# Mutating a nanobody against a microsporidian small nuclear ribonucleoprotein

The target was a small nuclear ribonucleoprotein from Microsporidia.

Target sequence: MEVDYSAMYSNFIGKQIKVQICDGSEYKGTSIAIDVYLNISLESAAYYNTANDAVVYYSSLFIKGSYIDHIALENQ

Starting nanobody, numbered sequentially rather than by an antibody scheme: QLQLVESGGGLVQAGGSLRLSCTASGSVITMGWFRQGPGKEREFVAVIYWESGDAYYVDSVKGRFTISRDNAKNTLYLQMNSLKSEDTAVYYCAAVFRGSPITLYWGKGTRVTVSS

Folding the sequences together gives this model.
């Protein structure tokens, strides 16, 4: 496997992850792709906002890297 | 909890040099630099594998920028030489922290301005 600019996030691709958003909200889903701008494509994602207890589900979605505070592996 | 602290940014004339530093609060697997120029999206600059020291760069900085680390200080560096006006950006440190869970963080950034 080529190890270059993807070294920062290669361990997260294909994994269940939590994506922590700068506003305190979060997504949990399967990461399909992460690009050089740290934009993330998720599948089977759940969104937890800060306003209420409701969970919003997405079959797929794209999150701009500029919105992201950090990401973490969920299967730990 | 986990923390990345960048420093070393400033104003420099084209052709000049700056060295950026980033200190991580915990054990890391990889660290790197991203930058965001005025009106542009954040872009990859360089990455280093912490244990091996293997480094990779975006083509536009090869030969001018050098990424390095100091294990004893848990600190990442970016030596920037032959600076150009297009290098003007906020430079963000990023780290993949070893742990349970493994976590990727970005710092708050340090501003670099290259004047002609």
């Amino acid at each position: 496997m080529e190890v270059d600019y993807s070294a920062m996030y290669s361990n997260f691709i294909g994994k269940q992850i939590k994506v922590q958003i700068c506003d305190g909200s979060e997504y949990k889903g399967t990461s399909i792709a992460i690009d050089v701008y740290l934009n993330i494509s998720l599948e089977s994602a759940a969104y937890y906002n800060t306003a209420n207890d409701a969970v919003v589900y997405y079959s797929s979605l794209f999150i701009k890297g500029s919105y992201i505070d950090h990401i973490a592996l969920e299967n730990q | 909890q986990l923390q990345l602290v960048e420093s070393g940014g400033g104003l420099v004339q084209a052709g000049g040099s700056l060295r950026l530093s980033c200190t991580a609060s915990g054990s890391v697997i990889t660290m790197g630099w991203f930058r965001q120029g005025p009106g542009k999206e954040r872009e990859f600059v360089a990455v280093i594998y912490w244990e091996s020291g293997d480094a990779y760069y975006v083509d536009s900085v090869k030969g001018r920028f050098t990424i390095s680390r100091d294990n004893a200080k848990n600190t990442l560096y970016l030596q920037m030489n032959s600076l150009k006006s297009e290098d003007t950006a906020v430079y963000y440190c990023a780290a993949v922290f070893r742990g349970s869970p493994i976590t990727l963080y970005w710092g708050k950034g340090t501003r670099v301005t290259v004047s002609s």

All structures and changes in binding were computed rather than measured, and reflect how a predictive model judged each variant's interface.

## CDR3 along the target's strand

The first step, T103S in the nanobody's CDR3, increased predicted affinity and was kept. This position lay between two binder residues whose backbones hydrogen-bonded to the target's strand at I71 and L73. Threonine had rested against target H70, whereas serine, a methyl group smaller, lay against A72. Binder Y56 also lost touch with target D4. The smaller side chain may have sat more comfortably beside the paired backbones.

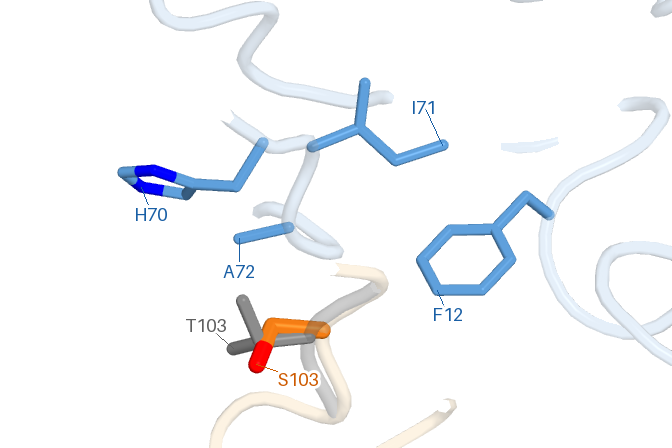
T103S beside target F12, H70, I71 and A72, with the old side chain in gray, the new one in orange and target residues in blue. Each close-up shows one of several predicted models, with close polar atoms joined by dashes; the text goes by what most predictions agree on, which may be fewer bonds.

S103N, at the same position, ranked far lower than the best design so far. Where serine had fitted against target A72, the asparagine variant could not be docked reliably. The larger amide probably needed more room than the site offered.

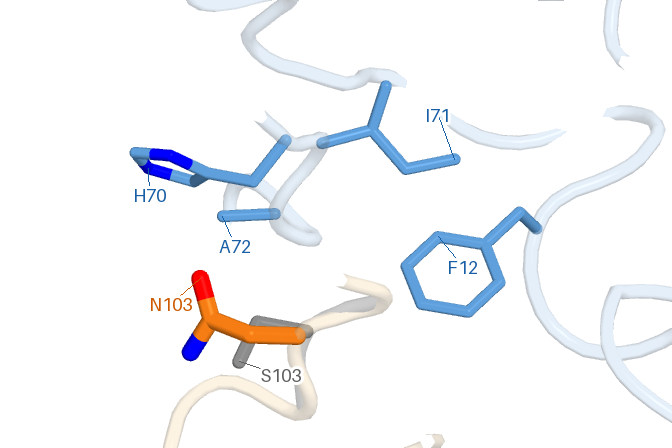
S103N with target F12, H70, I71 and A72.

Combining T30F and M31L in CDR1 with L104W in CDR3 gave a poorer predicted binder. F30 leaned on the target's helix at A7 and M8, which threonine had only grazed, while L31 lost methionine's faint contact with M8. W104 kept leucine's backbone hydrogen bond and its contacts with target F12 and I71, and also reached M8, Y9, I34 and L38. The broader contact did not explain the decline, and no single mutation could be blamed.

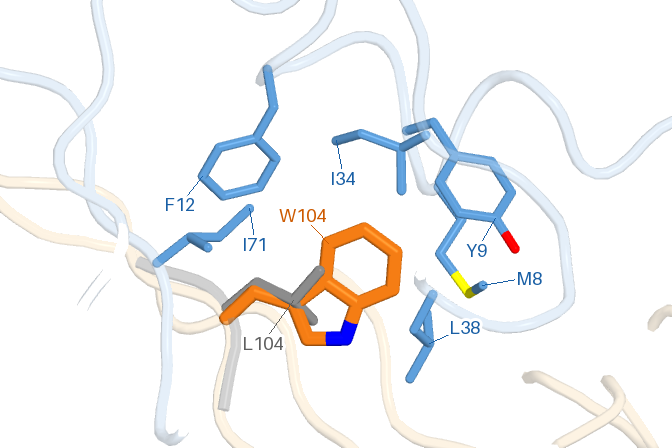
L104W among target M8, Y9, F12, I34, L38 and I71.

With S103D, predicted affinity decreased sharply. No dependable complex emerged, so serine stayed. Aspartate is about the size of asparagine, and holding its charge against target A72 may have added a desolvation cost to any crowding.

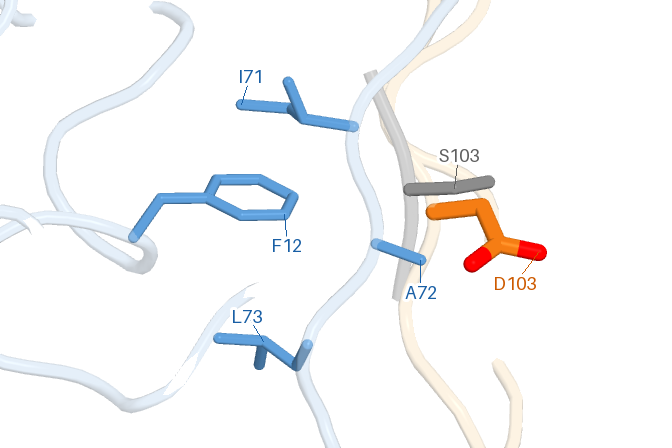
S103D near target F12, I71, A72 and L73.

The next step combined Y49R in CDR2 with P101E and L104F, and ranked about the same. R49 kept little of tyrosine's contact with target A7. E101 retained proline's contact with target A72, left L73 and formed a salt bridge with K18, while F104 added target M8 and L38 to leucine's partners. Elsewhere, binder T30 and Y56 gained contacts with target M8 and D4, but binder F34 and W106 lost theirs with L38 and I68. Gains and losses may have cancelled, and the mutations were not kept.

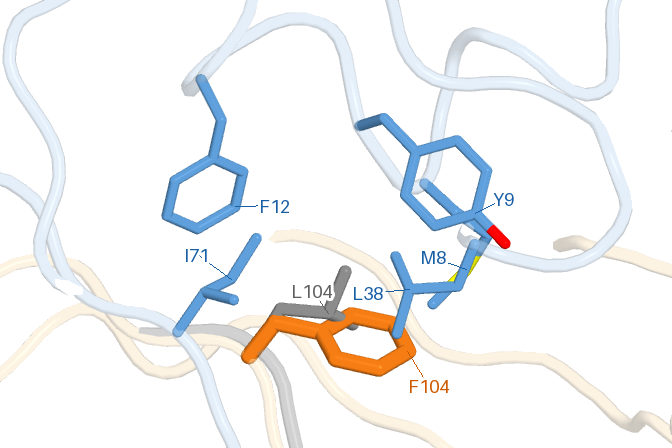
L104F among target M8, Y9, F12, L38 and I71.

## CDR1 and the target's helix

T30I, V96I and S103T together made a much poorer predicted binder. Beforehand, binder V96 had nestled against target M8 and F12, with T30 skimming the same helix. Afterwards, the placement was too uncertain to read contacts. Restoring T103 undid an earlier gain, but the starting design had docked with that threonine, so one or both isoleucines probably contributed.

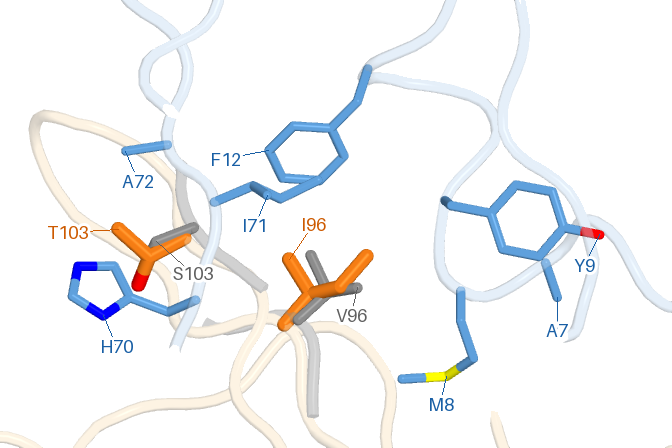
V96I and S103T with target A7, M8, F12, H70, I71 and A72.

T30R alone ranked higher and was carried forward with S103. Threonine had scarcely reached the target's helix, but arginine lay along M8 and hydrogen-bonded to N11 and to the backbone of A7 and M8. Its long stem and hydrogen-donating tip appeared to suit this mix of greasy and polar groups, even though binder I102 lost contact with target F12.

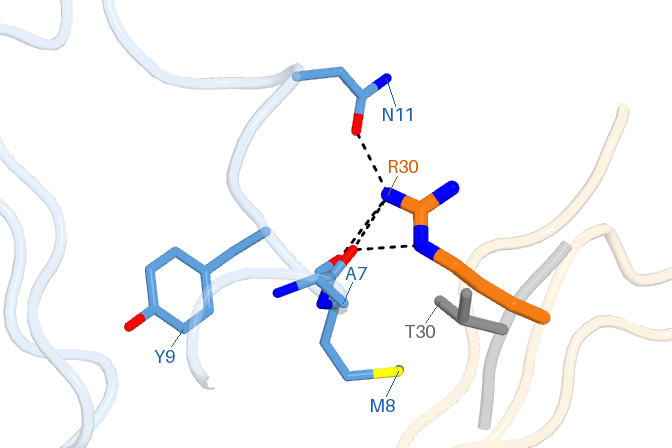
T30R beside target A7, M8, Y9 and N11.

## CDR3 between the strand and the helix

Predicted affinity decreased steeply with S103L. The serine contact with target A72 gave way to a complex with no trustworthy arrangement. Amide, acidic and hydrophobic replacements had now all fared badly, which pointed to size more than polarity as the constraint.

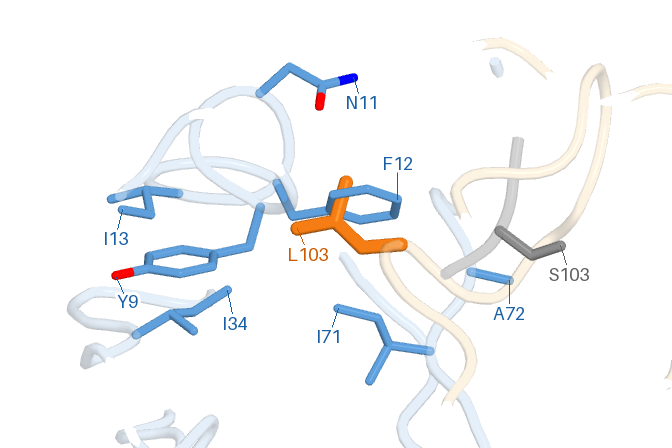
S103L laid onto the earlier design's pose, near target Y9, F12, I71 and A72.

A variant with E51S in CDR2, I102T and L104F ranked far below the best design so far. Binder E51 had made no lasting contact, whereas I102 had rested on target L73, and L104 on Y9, F12 and I71. The new complex was too uncertain to show which mutation mattered.

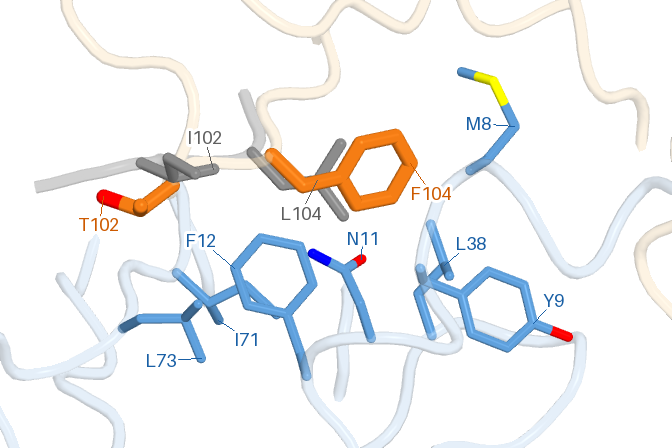
L104F and I102T with target M8, Y9, N11, F12, L38, I71 and L73.

R30L, P101I and S103N produced a far poorer predicted binder. No reliable binding mode was found. Leucine could not supply arginine's hydrogen bonds to the helix, and the other mutations replaced both binder residues lying on target A72. S103N had been very damaging alone and may have been enough here.

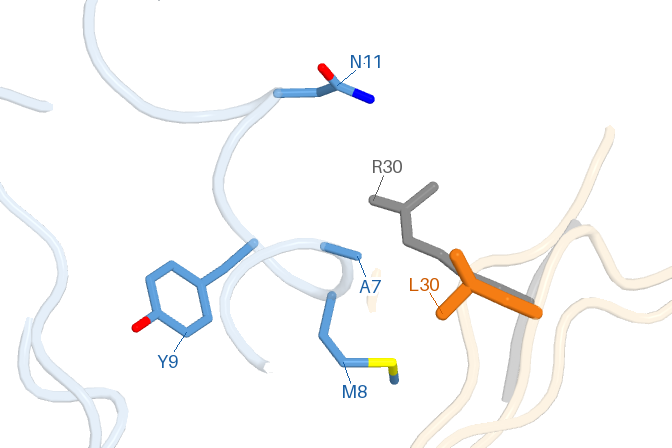
R30L beside target A7, M8, Y9 and N11.

When V96L, I102N and L104N came together, predicted affinity decreased greatly. The original side chains had covered a hydrophobic surface formed by target M8, Y9, F12, I71 and L73, and the variant found no convincing position there. Two polar amides plausibly matched that surface poorly, though their effect could not be separated from that of V96L.

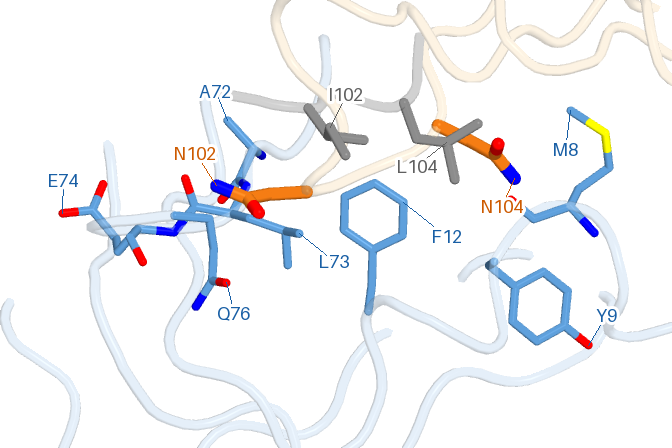
L104N and I102N laid onto the earlier design's pose, with target M8, Y9, F12, A72 and L73.

The combination of R30T, I102L and S103T ranked much lower. L102 kept the backbone pairing with target L73 and added contacts with N11 and F12. T103 touched target H70 as well as A72, and binder P101 moved from A72 to L73. T30, however, only brushed target M8, with arginine's hydrogen bonds gone. Reversing both earlier gains probably outweighed anything leucine offered.

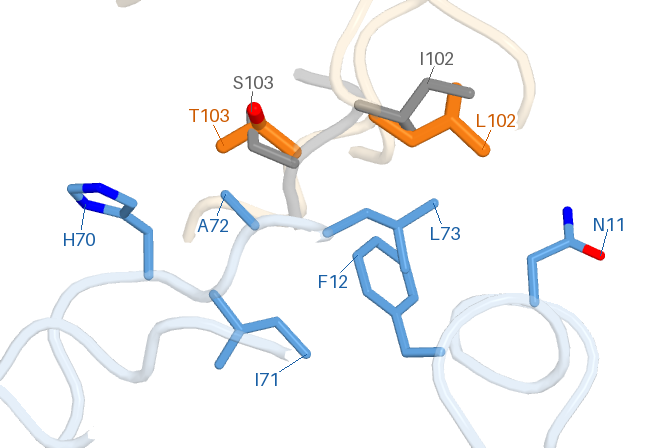
I102L and S103T with target N11, F12, H70, I71, A72 and L73.

## The tip and base of CDR3

P101V left predicted affinity essentially unchanged and was not adopted. Valine sat against target A72 just as proline had, suggesting that another compact hydrophobic side chain could do the same job.

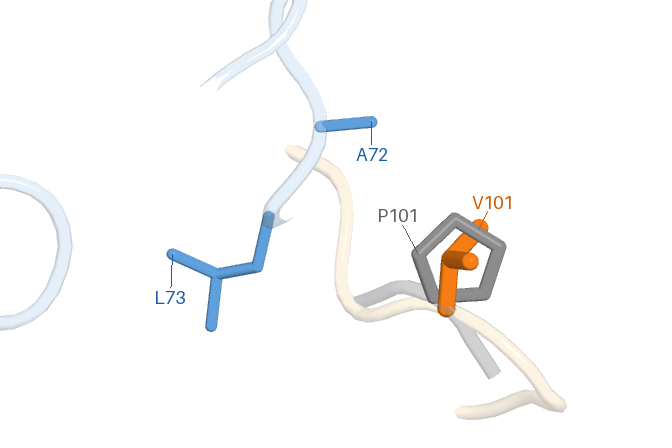
P101V beside target A72 and L73.

At the base of CDR3, A95F made a poorer predicted binder. Alanine and phenylalanine both only skimmed target M8, so the contacts did not explain the result. The ring may have disturbed the nanobody's own packing.

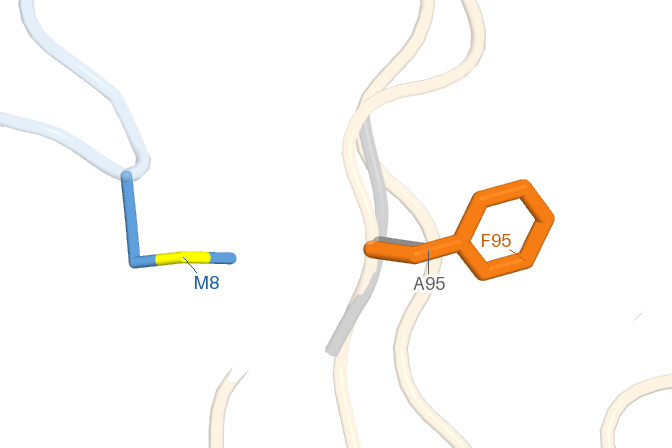
A95F near target M8.

With S100P, I102T and L104F, predicted affinity increased, and all three joined the best design so far. P100 just reached target Q76, where serine had made no stable contact. T102 preserved isoleucine's interactions with target L73, touched N11 and F12, and hydrogen-bonded to Q76 through both backbone and side chain. F104 kept leucine's interactions and extended onto target M8 and L38, while binder W106 lost target I68.

The same I102T and L104F had ranked far lower when accompanied by E51S. Either losing E51 had been harmful or the pair depended on P100, which might have shaped the loop, or both.

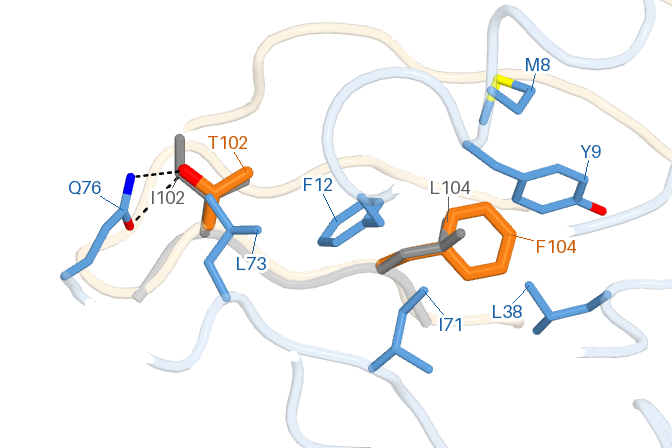
L104F and I102T among target M8, Y9, F12, L38, I71, L73 and Q76.

A95M, P101G and Y105I ranked far lower as a group. The nanobody shifted on the target, and its T102 lost contact with target N11. G101 gave up proline's contact with target A72, and I105 still touched H70 but lacked tyrosine's hydrogen bond to it. M95, like alanine, hardly met target M8. A floppier loop and the missing hydrogen bond were both plausible causes.

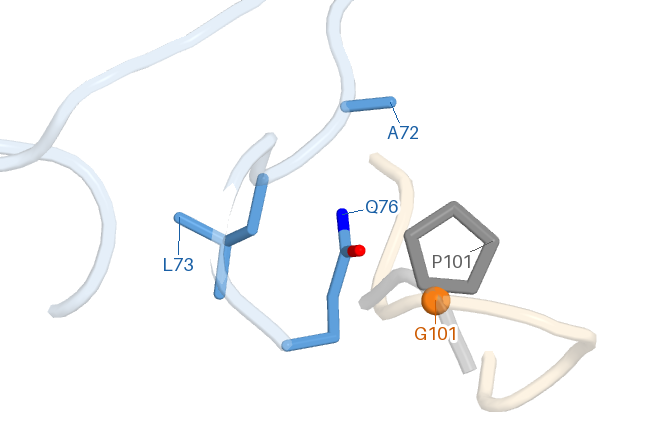
P101G with target A72, L73 and Q76.

P100Q caused a large decrease in predicted affinity. The variant could not be placed with any assurance, although proline had only grazed target Q76. So slight a contact could hardly account for the loss, and proline more likely mattered by restraining the backbone of this version of CDR3.

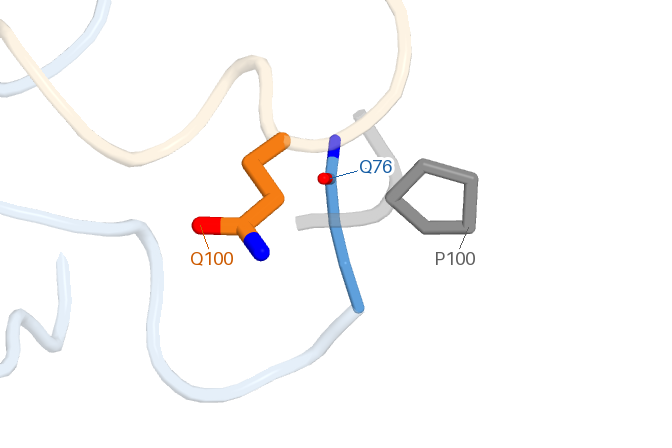
P100Q laid onto the earlier design's pose, near target Q76.

## The interface as a whole

The best design overall carried T30R, S100P, I102T, T103S and L104F. It ranked far higher than the starting nanobody, and its interface was predicted with moderate confidence.

Final sequence: QLQLVESGGGLVQAGGSLRLSCTASGSVIRMGWFRQGPGKEREFVAVIYWESGDAYYVDSVKGRFTISRDNAKNTLYLQMNSLKSEDTAVYYCAAVFRGPPTSFYWGKGTRVTVSS

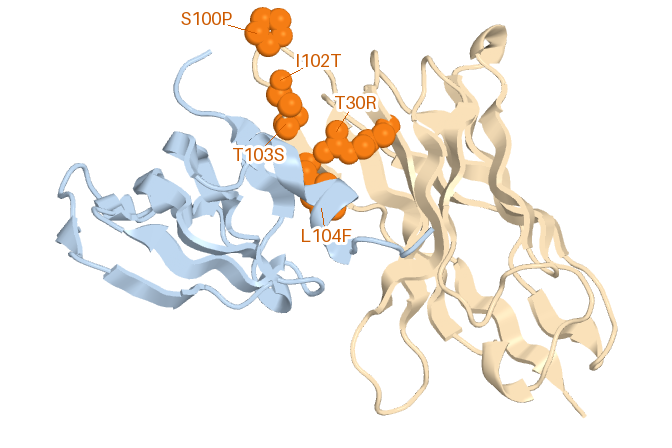
The final complex, with the target in pale blue, the binder in pale orange and the side chains that differ from the start as orange spheres.

The predictions favored a CDR3 that paired its backbone with target L73 and I71 through binder positions 102 and 104, with a small serine between them. They also favored hydrophobic cover for target M8 and F12, supplied by binder V96 and by leucine or phenylalanine at 104. T102, which hydrogen-bonded to target Q76, and F104 were part of an improvement only alongside P100, so those three are best treated as a set.

At the target's helix, the preferred residue was arginine at binder position 30, which in the final model hydrogen-bonded to target S10, N11 and the backbone of A7 and M8. Proline or valine served at binder position 101, and Y105 provided a hydrogen bond to target H70. The nanobody's framework completed the interface, with F34 and V47 on target M8, E41 on Y37, F44 on Y5 and W106 on L38, although these positions were never varied.

The predictions argued against larger side chains than serine at binder position 103, phenylalanine at 95 and glutamine in place of P100. Asparagine at 102 and 104, glycine at 101 and tryptophan at 104 also looked unfavorable, but each was tried only alongside other mutations.